Scientist: The target is a hydrogenase maturation protease from Marinobacter.

Target sequence: MSAMSNSFKSVRIIAIGNTDRGDDAVGPAVVQALQGRLPESVSAFEHNGEVAGLMDCMDGAEAVYLVDAAAMGLEPGSLRAFDASEKPLPSLGGAYSSHALGLSEAVELARALGVLPPVCRVFAVEAATFEAGEGLSAPVDAAIPKVTQALLDAIAQEDGNA

Starting nanobody, numbered sequentially: QVQLQESGGGLVQAGGSLRLSCTTSGFTSNIKAMSWFRQAPGEEREFVGAIRLADDKTDYADSVKGRFTISRDNAKNTFYLQMNSLKTEDTAVYYCAALTRRRGPSFGYAFYWGQGTQVTVSS

A model of the two together, with the target as the first chain:
């Protein structure tokens, strides 16, 4: 097993993002905002969304909380939470890297292959822009505290022994 | 280290059938699952279905369930997508993909794509 699995706890926040493409940096920003606020049972880290690496990060977990920017047709900065444990995610529209699947399709692949943890929640933040070099837009930047709190609340609600 | 080649795409009338093939080569003993995806112009790549090699368990997207079937022929290192009752919304480039896992503490999963094959369903 890779060295990364030895550093991962059973509950994982995986923030999908690319800091070079506008609001696609929301995941990394959420991880940064979580520093010092997580229970000892929880790991939080960034991921670029590459499918095989995501499978490594999810395999063996009891719970995974995914954070990603989305293009859902909502007002920028809007947050939607999905329970991927029960049914497929809708298209989130945020996968712009060449060769990468969107997060919803990677989750479906993980489910089909038996790698999806029994608890898998997705927190999607509506992006204003994915343009390179711009950083976070004002509405998405303003949303970070509520996304961060929603994650902490969801983790506390699960108690890790469901 | 795994190479994938799709074939069998083409033009077909609505209601018709096609069988796509995905031939695998290279380090195929590491393959844990094979999957099919599709992408229509201007749309995101969509999961179609997968087969888990350990037990041949299959899973399908709701949009194709009951119409599409994944199977394999181990002797030929080939995976199939049988597409029946085709609809015009099934028009897309279809990609096969392999999820592999190497043994050892330094190796994890790797994911490989084929080049795609066009399926066009005319009304």
């Amino acid at each position: 097993m890779s060295a990364m699995s030895n550093s991962f706890k059973s509950v994982r926040i995986i923030a999908i993002g690319n800091t070079d493409r506008g609001d696609d940096a929301v995941g990394p920003a959420v991880v940064q905002a979580l520093q010092g606020r997580l229970p000892e049972s929880v790991s939080a880290f960034e991921h670029n969304g590459e499918v095989a690496g995501l499978m490594d990060c999810m395999d063996g977990a009891e719970a995974v909380y995914l954070v990603d920017a989305a293009a859902m047709g909502l007002e920028p900065g809007s947050l939607r939470a999905f329970d991927a444990s029960e049914k497929p995610l809708p298209s989130l529209g945020g996968a712009y890297s060449s060769h990468a699947l969107g997060l919803s399709e990677a989750v479906e692949l993980a489910r089909a292959l038996g790698v999806l943890p029994p608890v898998c929640r997705v927190f999607a933040v509506e992006a204003a822009t994915f343009e390179a070099g711009e950083g976070l837009s004002a509405p998405v930047d303003a949303a970070i505290p509520k996304v961060t709190q929603a994650l902490l609340d969801a983790i506390a609600q699960e108690d890790g022994n469901a | 280290q795994v190479q994938l080649q799709e074939s069998g795409g083409g033009l077909v009338q609505a209601g018709g059938s096609l069988r796509l093939s995905c031939t695998t080569s290279g380090f195929t003993s590491n393959i844990k699952a094979m999957s099919w995806f599709r992408q229509a112009p201007g749309e995101e790549r969509e999961f179609v279905g997968a087969i888990r090699l350990a037990d041949d368990k299959t899973d399908y997207a709701d949009s194709v369930k009951g119409r599409f079937t994944i199977s394999r022929d181990n002797a030929k290192n080939t995976f199939y997508l049988q597409m029946n009752s085709l609809k015009t919304e099934d028009t897309a480039v279809y990609y096969c993909a392999a999820l592999t896992r190497r043994r050892g503490p330094s190796f994890g999963y790797a994911f490989y794509w084929g080049q795609g094959t066009q399926v066009t369903v005319s009304s």

Colleague: Every structure and binding outcome here is computed, not measured.

Scientist: The binder's Ala50, in CDR2, only grazes target Ala112 and Leu113. Is the effect of Ala50Met on predicted affinity positive, negative, or null?

Colleague: Strongly negative, by prediction. No reliable complex emerges, perhaps because methionine needs more room than this target helix leaves.

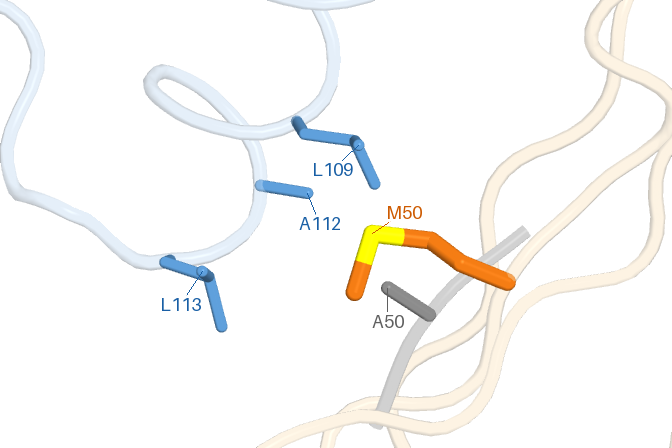
Ala50Met beside target Leu109, Ala112 and Leu113, with the old side chain gray, the new orange and target residues blue. Throughout, dashed lines are the polar contacts of just the one model drawn; some don't hold up in repeat predictions, and the text doesn't count them.

Scientist: In CDR3, Arg101 forms a salt bridge with target Asp56, and Ala110 brushes target Ala52. Would Arg101Trp/Ala110Tyr be expected to bind less well than the start?

Colleague: Yes, much weaker binding is predicted, with no dependable pose. Lost charge or added bulk could be responsible.

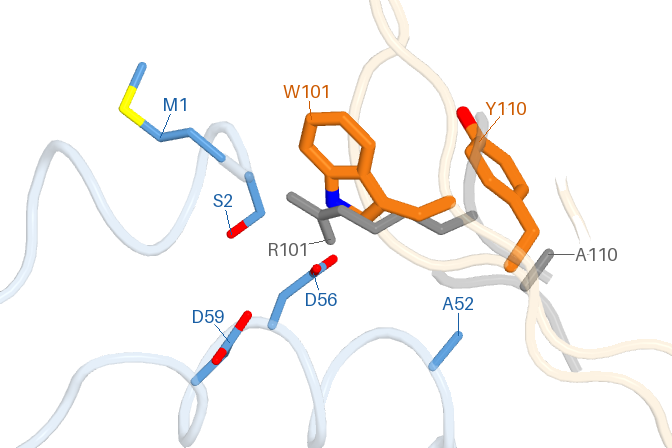
Arg101Trp/Ala110Tyr near target Ala52, Asp56 and Asp59.

Scientist: Also in CDR3, Ser106 makes no lasting contact, while Phe111 rests against target Val51 and Leu109. What's the verdict on Ser106Gly/Phe111Leu?

Colleague: Favourable: predicted binding improves greatly, making this variant the incumbent. Leu111 keeps both partners, Gly106 still has none, and binder Glu44 loses a hydrogen bond to target Ser91. Those contacts don't explain the gain, and either swap could contribute.

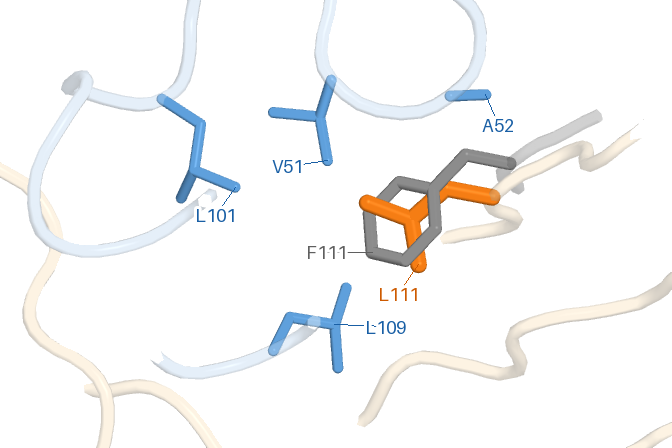
Phe111Leu among target Val51, Ala52, Leu101 and Leu109.

Scientist: The binder's Asp59, in CDR2, lies against target Ala112. Is Asp59Trp positive, negative, or null for computed affinity?

Colleague: Negative, with a large predicted loss and no trustworthy pose. The indole ring may be too bulky here.

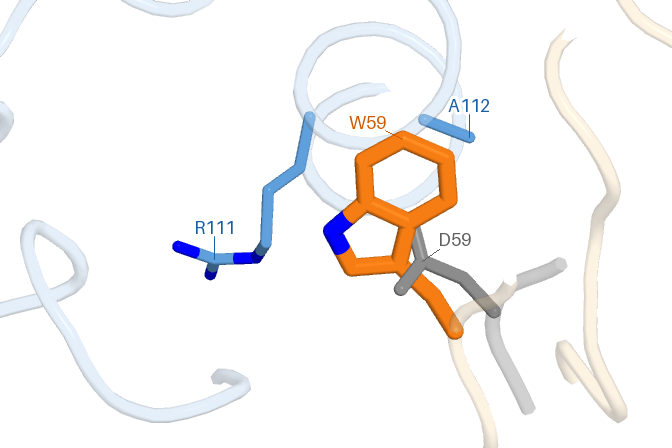
Asp59Trp beside target Arg111 and Ala112.

Scientist: CDR3's Gly108 skims target Asp56. Its neighbour Tyr109 contacts target Ala52, Met55, Asp56, Asp59 and Leu113, hydrogen-bonding to that Asp59 and, through its backbone, to Asp56. Would one expect Gly108Arg/Tyr109Val to bind less well than the incumbent?

Colleague: Yes, far weaker binding is predicted, and the pose is uncertain. Valine probably cannot cover tyrosine's broad patch, though replacing glycine could also strain the loop.

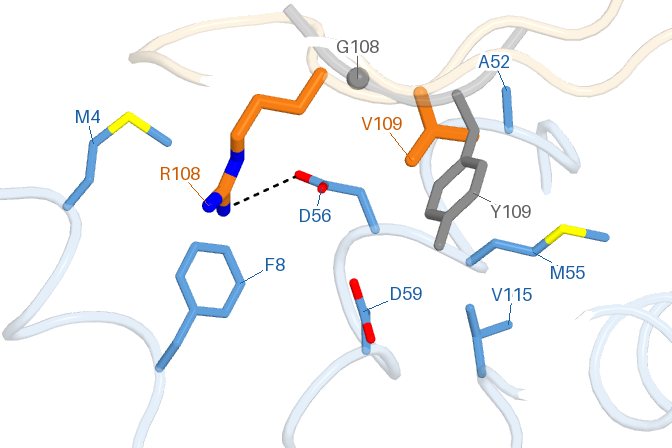
Gly108Arg/Tyr109Val near target Ala52, Met55, Asp56 and Asp59.

Scientist: In the incumbent, Arg101 pairs with target Asp59, which Tyr109 also hydrogen-bonds. What's the verdict on Arg101Leu/Tyr109Phe?

Colleague: Unfavourable, with much weaker predicted binding and no convincing complex. Removing both the charge and the hydroxyl plausibly leaves that aspartate without partners.

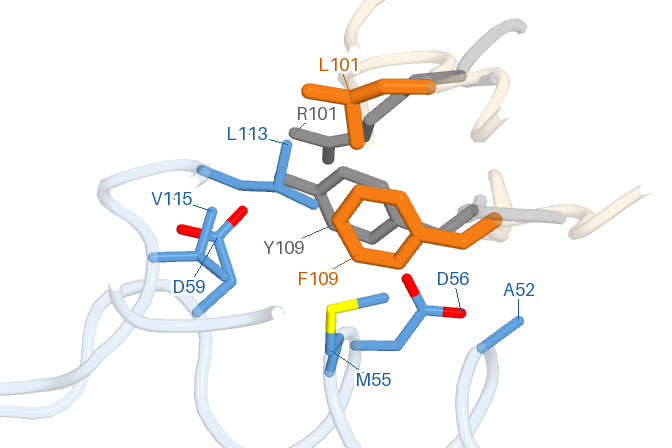
Arg101Leu/Tyr109Phe near target Met55, Asp56, Asp59 and Leu113.

Scientist: CDR3's Leu99 touches target Met55 and Leu113, as Tyr109 does. Is the effect of Leu99Tyr/Tyr109Gln positive, negative, or null?

Colleague: Negative: computed affinity falls steeply. Tyr99 keeps both contacts, but Gln109 reaches only target Ala52 and Asp56, without either hydrogen bond, and binder Glu44 stops packing against target Gly93. The smaller footprint at 109 may matter, though Tyr99 could share the blame.

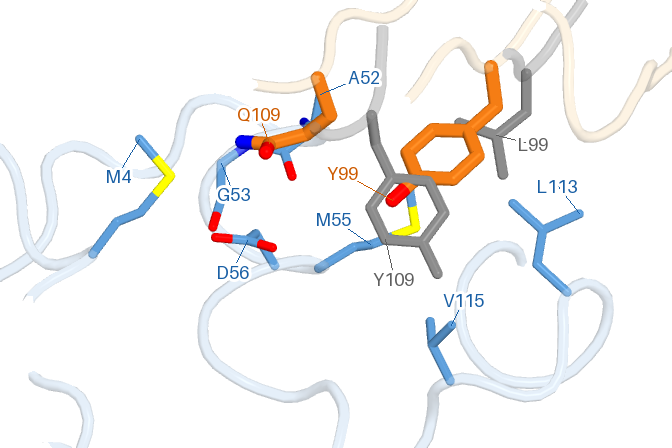
Leu99Tyr/Tyr109Gln near target Ala52, Met55, Asp56 and Leu113.

Scientist: Arg101Lys alters the salt-bridge partner of target Asp59. Would this variant be expected to bind less well than the incumbent?

Colleague: No, comparable binding is predicted, and the incumbent stays. Lysine makes the same bridge, suggesting that either positive side chain serves.

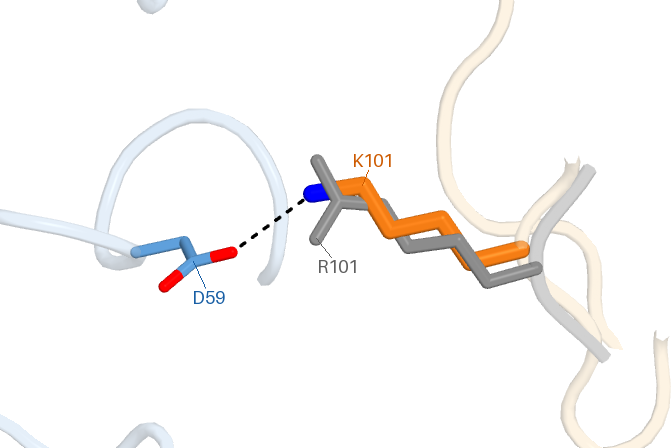
Arg101Lys beside target Asp59.

Scientist: CDR2's Arg52 leans on target Leu113 and hydrogen-bonds to its backbone, while Tyr109 holds the two target aspartates. What's the verdict on Arg52Met/Tyr109Thr?

Colleague: Unfavourable: modelled binding is far weaker, with no settled pose. Methionine cannot donate arginine's hydrogen bond and threonine lacks tyrosine's reach, so either could hurt.

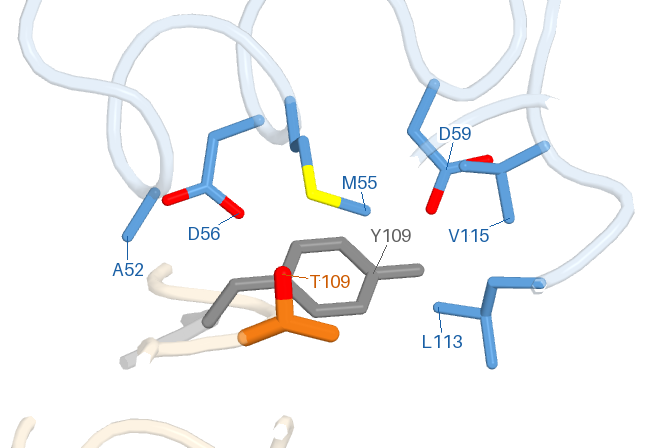
Tyr109Thr overlaid on the incumbent's pose, near target Met55, Asp56 and Asp59.

Scientist: Arg52Pro/Leu111Glu changes that same arginine and the leucine against target Val51 and Leu109. Positive, negative, or null?

Colleague: Sharply negative for predicted affinity, and no credible pose appears. Proline may distort CDR2, while glutamate would press a charge against hydrophobic residues.

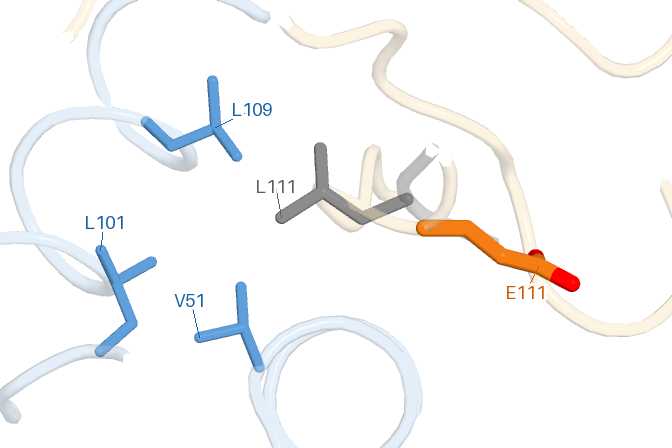
Leu111Glu overlaid on the incumbent's pose, near target Val51, Leu101 and Leu109.

Scientist: Tyr109 lies along the target's acidic patch, and Ala110 just reaches target Ala52. Would Tyr109Trp/Ala110Asp be expected to bind less well?

Colleague: No; better binding is predicted, and both swaps carry forward. Trp109 retains both hydrogen bonds and contacts target Ala52, Met55, Asp56 and Leu113, while Asp110 remains marginal. In the framework, Glu44 regains its bond to target Ser91 but stops packing against Gly93. Binder Arg45 gains a salt bridge to target Glu105, binder Trp113 shifts from target Leu101 to Glu105, and binder Phe37 also leaves Leu101. The pair may seat the nanobody a little differently, but neither swap can be credited alone.

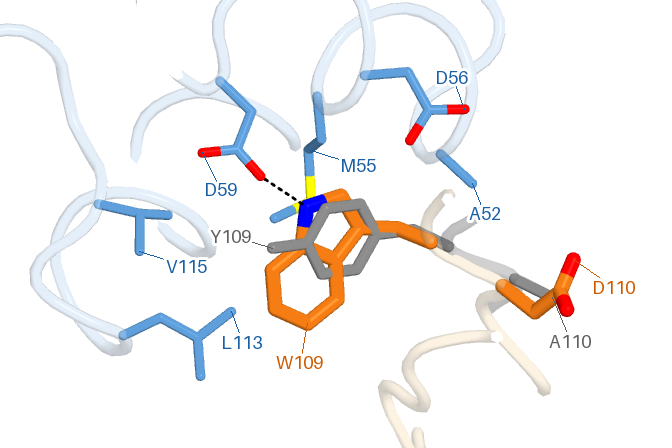
Tyr109Trp/Ala110Asp near target Ala52, Met55, Asp56, Asp59 and Leu113.

Scientist: Leu99 still sits against target Met55 and Leu113, and CDR3's Arg102 scarcely meets target Asp56. What's the verdict on Leu99Tyr/Arg102Lys?

Colleague: Unfavourable, with a large predicted drop and no reliable pose. Both Tyr99 variants fare badly, hinting that the ring fits poorly, although each carries a second swap.

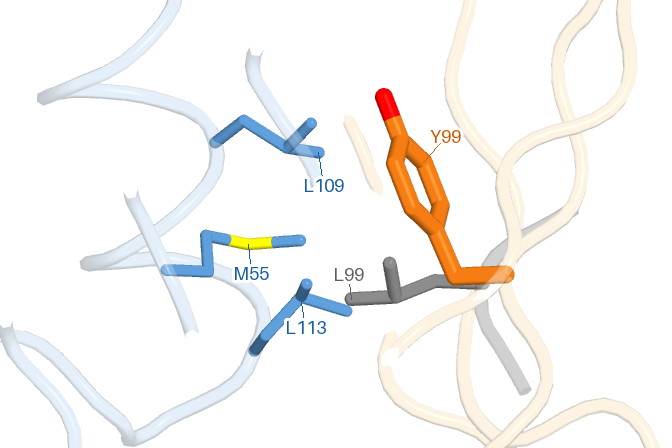
Leu99Tyr beside target Met55, Leu109 and Leu113.

Scientist: The binder's Asp59 now sits near the like-charged target Glu108, while Arg101 bridges to the target's Asp59. Is Asp59Leu/Arg101Lys positive, negative, or null?

Colleague: Essentially null, by prediction, so neither swap is kept. Leu59 touches target Arg111 and Ala112, and Lys101 preserves the bridge. Relieving that repulsion apparently buys little.

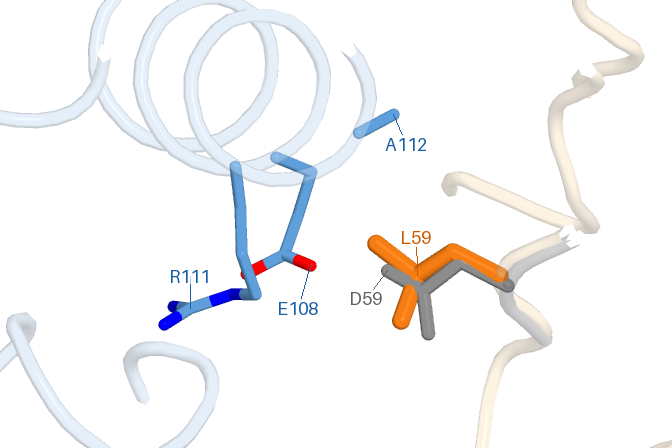
Asp59Leu beside target Glu108, Arg111 and Ala112.

Scientist: CDR1's Ala33 touches target Leu113. Would one expect Ala33Leu to bind less well than the incumbent?

Colleague: No, better binding is expected, and this variant takes over. Leu33 reaches target Leu109 and Ala112 as well as Leu113, probably filling spare hydrophobic space. Binder Glu44 also gains a hydrogen bond to the backbone of target Gly93, and binder Asp59 is no longer close to target Glu108.

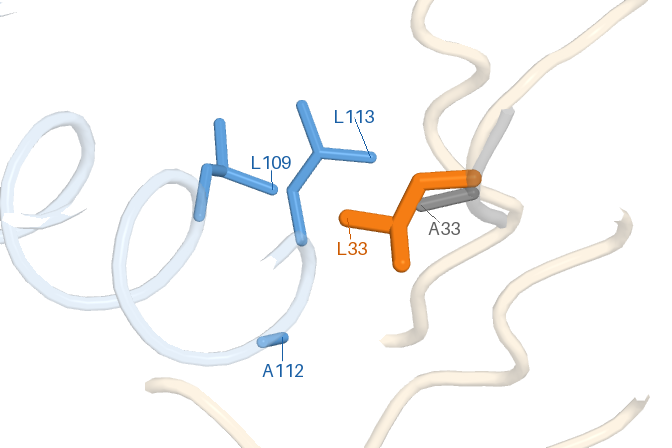
Ala33Leu beside target Leu109, Ala112 and Leu113.

Scientist: With Leu33 on those three residues and binder Asp59 against target Ala112, what's the verdict on Leu33Ile/Asp59Phe?

Colleague: Unfavourable: predicted binding is much weaker. Ile33 loses target Leu109, and Phe59 touches only Ala112. Binder Arg52 leaves target Leu113 and bonds to Ala112's backbone instead. Isoleucine's branching may fit poorly, or phenylalanine may be too bulky, as tryptophan seems to be there.

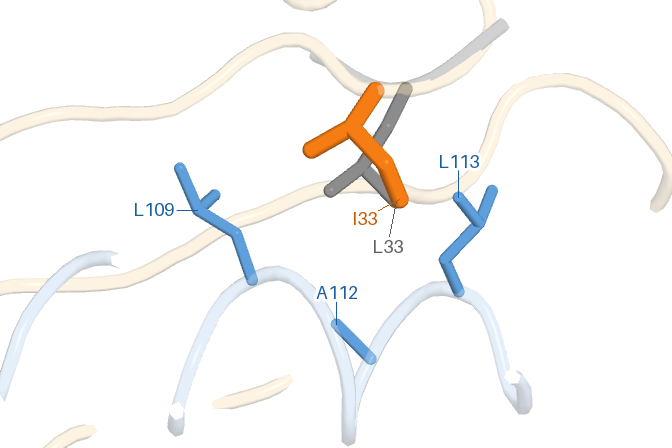
Leu33Ile beside target Leu109, Ala112 and Leu113.

Scientist: Which variant ranks highest overall?

Colleague: The one carrying Ala33Leu/Ser106Gly/Tyr109Trp/Ala110Asp/Phe111Leu. It is predicted to bind far better than the start, with a confidently modelled interface.

Its sequence: QVQLQESGGGLVQAGGSLRLSCTTSGFTSNIKLMSWFRQAPGEEREFVGAIRLADDKTDYADSVKGRFTISRDNAKNTFYLQMNSLKTEDTAVYYCAALTRRRGPGFGWDLYWGQGTQVTVSS

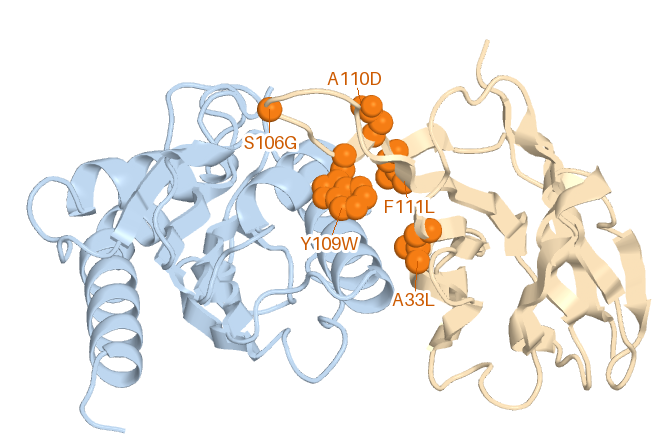
The final complex, with the target pale blue, the binder pale orange and side chains that differ from the start as orange spheres.

Scientist: What does this target want from a binder?

Colleague: The predictions favour leucines at binder positions 33, 99 and 111, covering the hydrophobic helical surface of target Val51, Met55, Leu109, Ala112 and Leu113. Beside target Asp56 and Asp59, they favour a large hydrogen-bonding aromatic at binder 109 and a positive charge at 101. Binder Arg52 holds target Leu113, and the framework contributes too: Glu44 bonds to the target's Ser91–Gly94 loop, Arg45 pairs with target Glu105, and Phe37, Phe47 and Trp113 lie along that glutamate's helix.

They disfavour methionine at binder 50 and tryptophan at 59, probably for their bulk. Less certainly, because these swaps come in pairs, they argue against tyrosine at 99, an uncharged 101, an acid at 111, replacing Arg52, or stripping position 109 of its ring or its hydrogen-bond donor.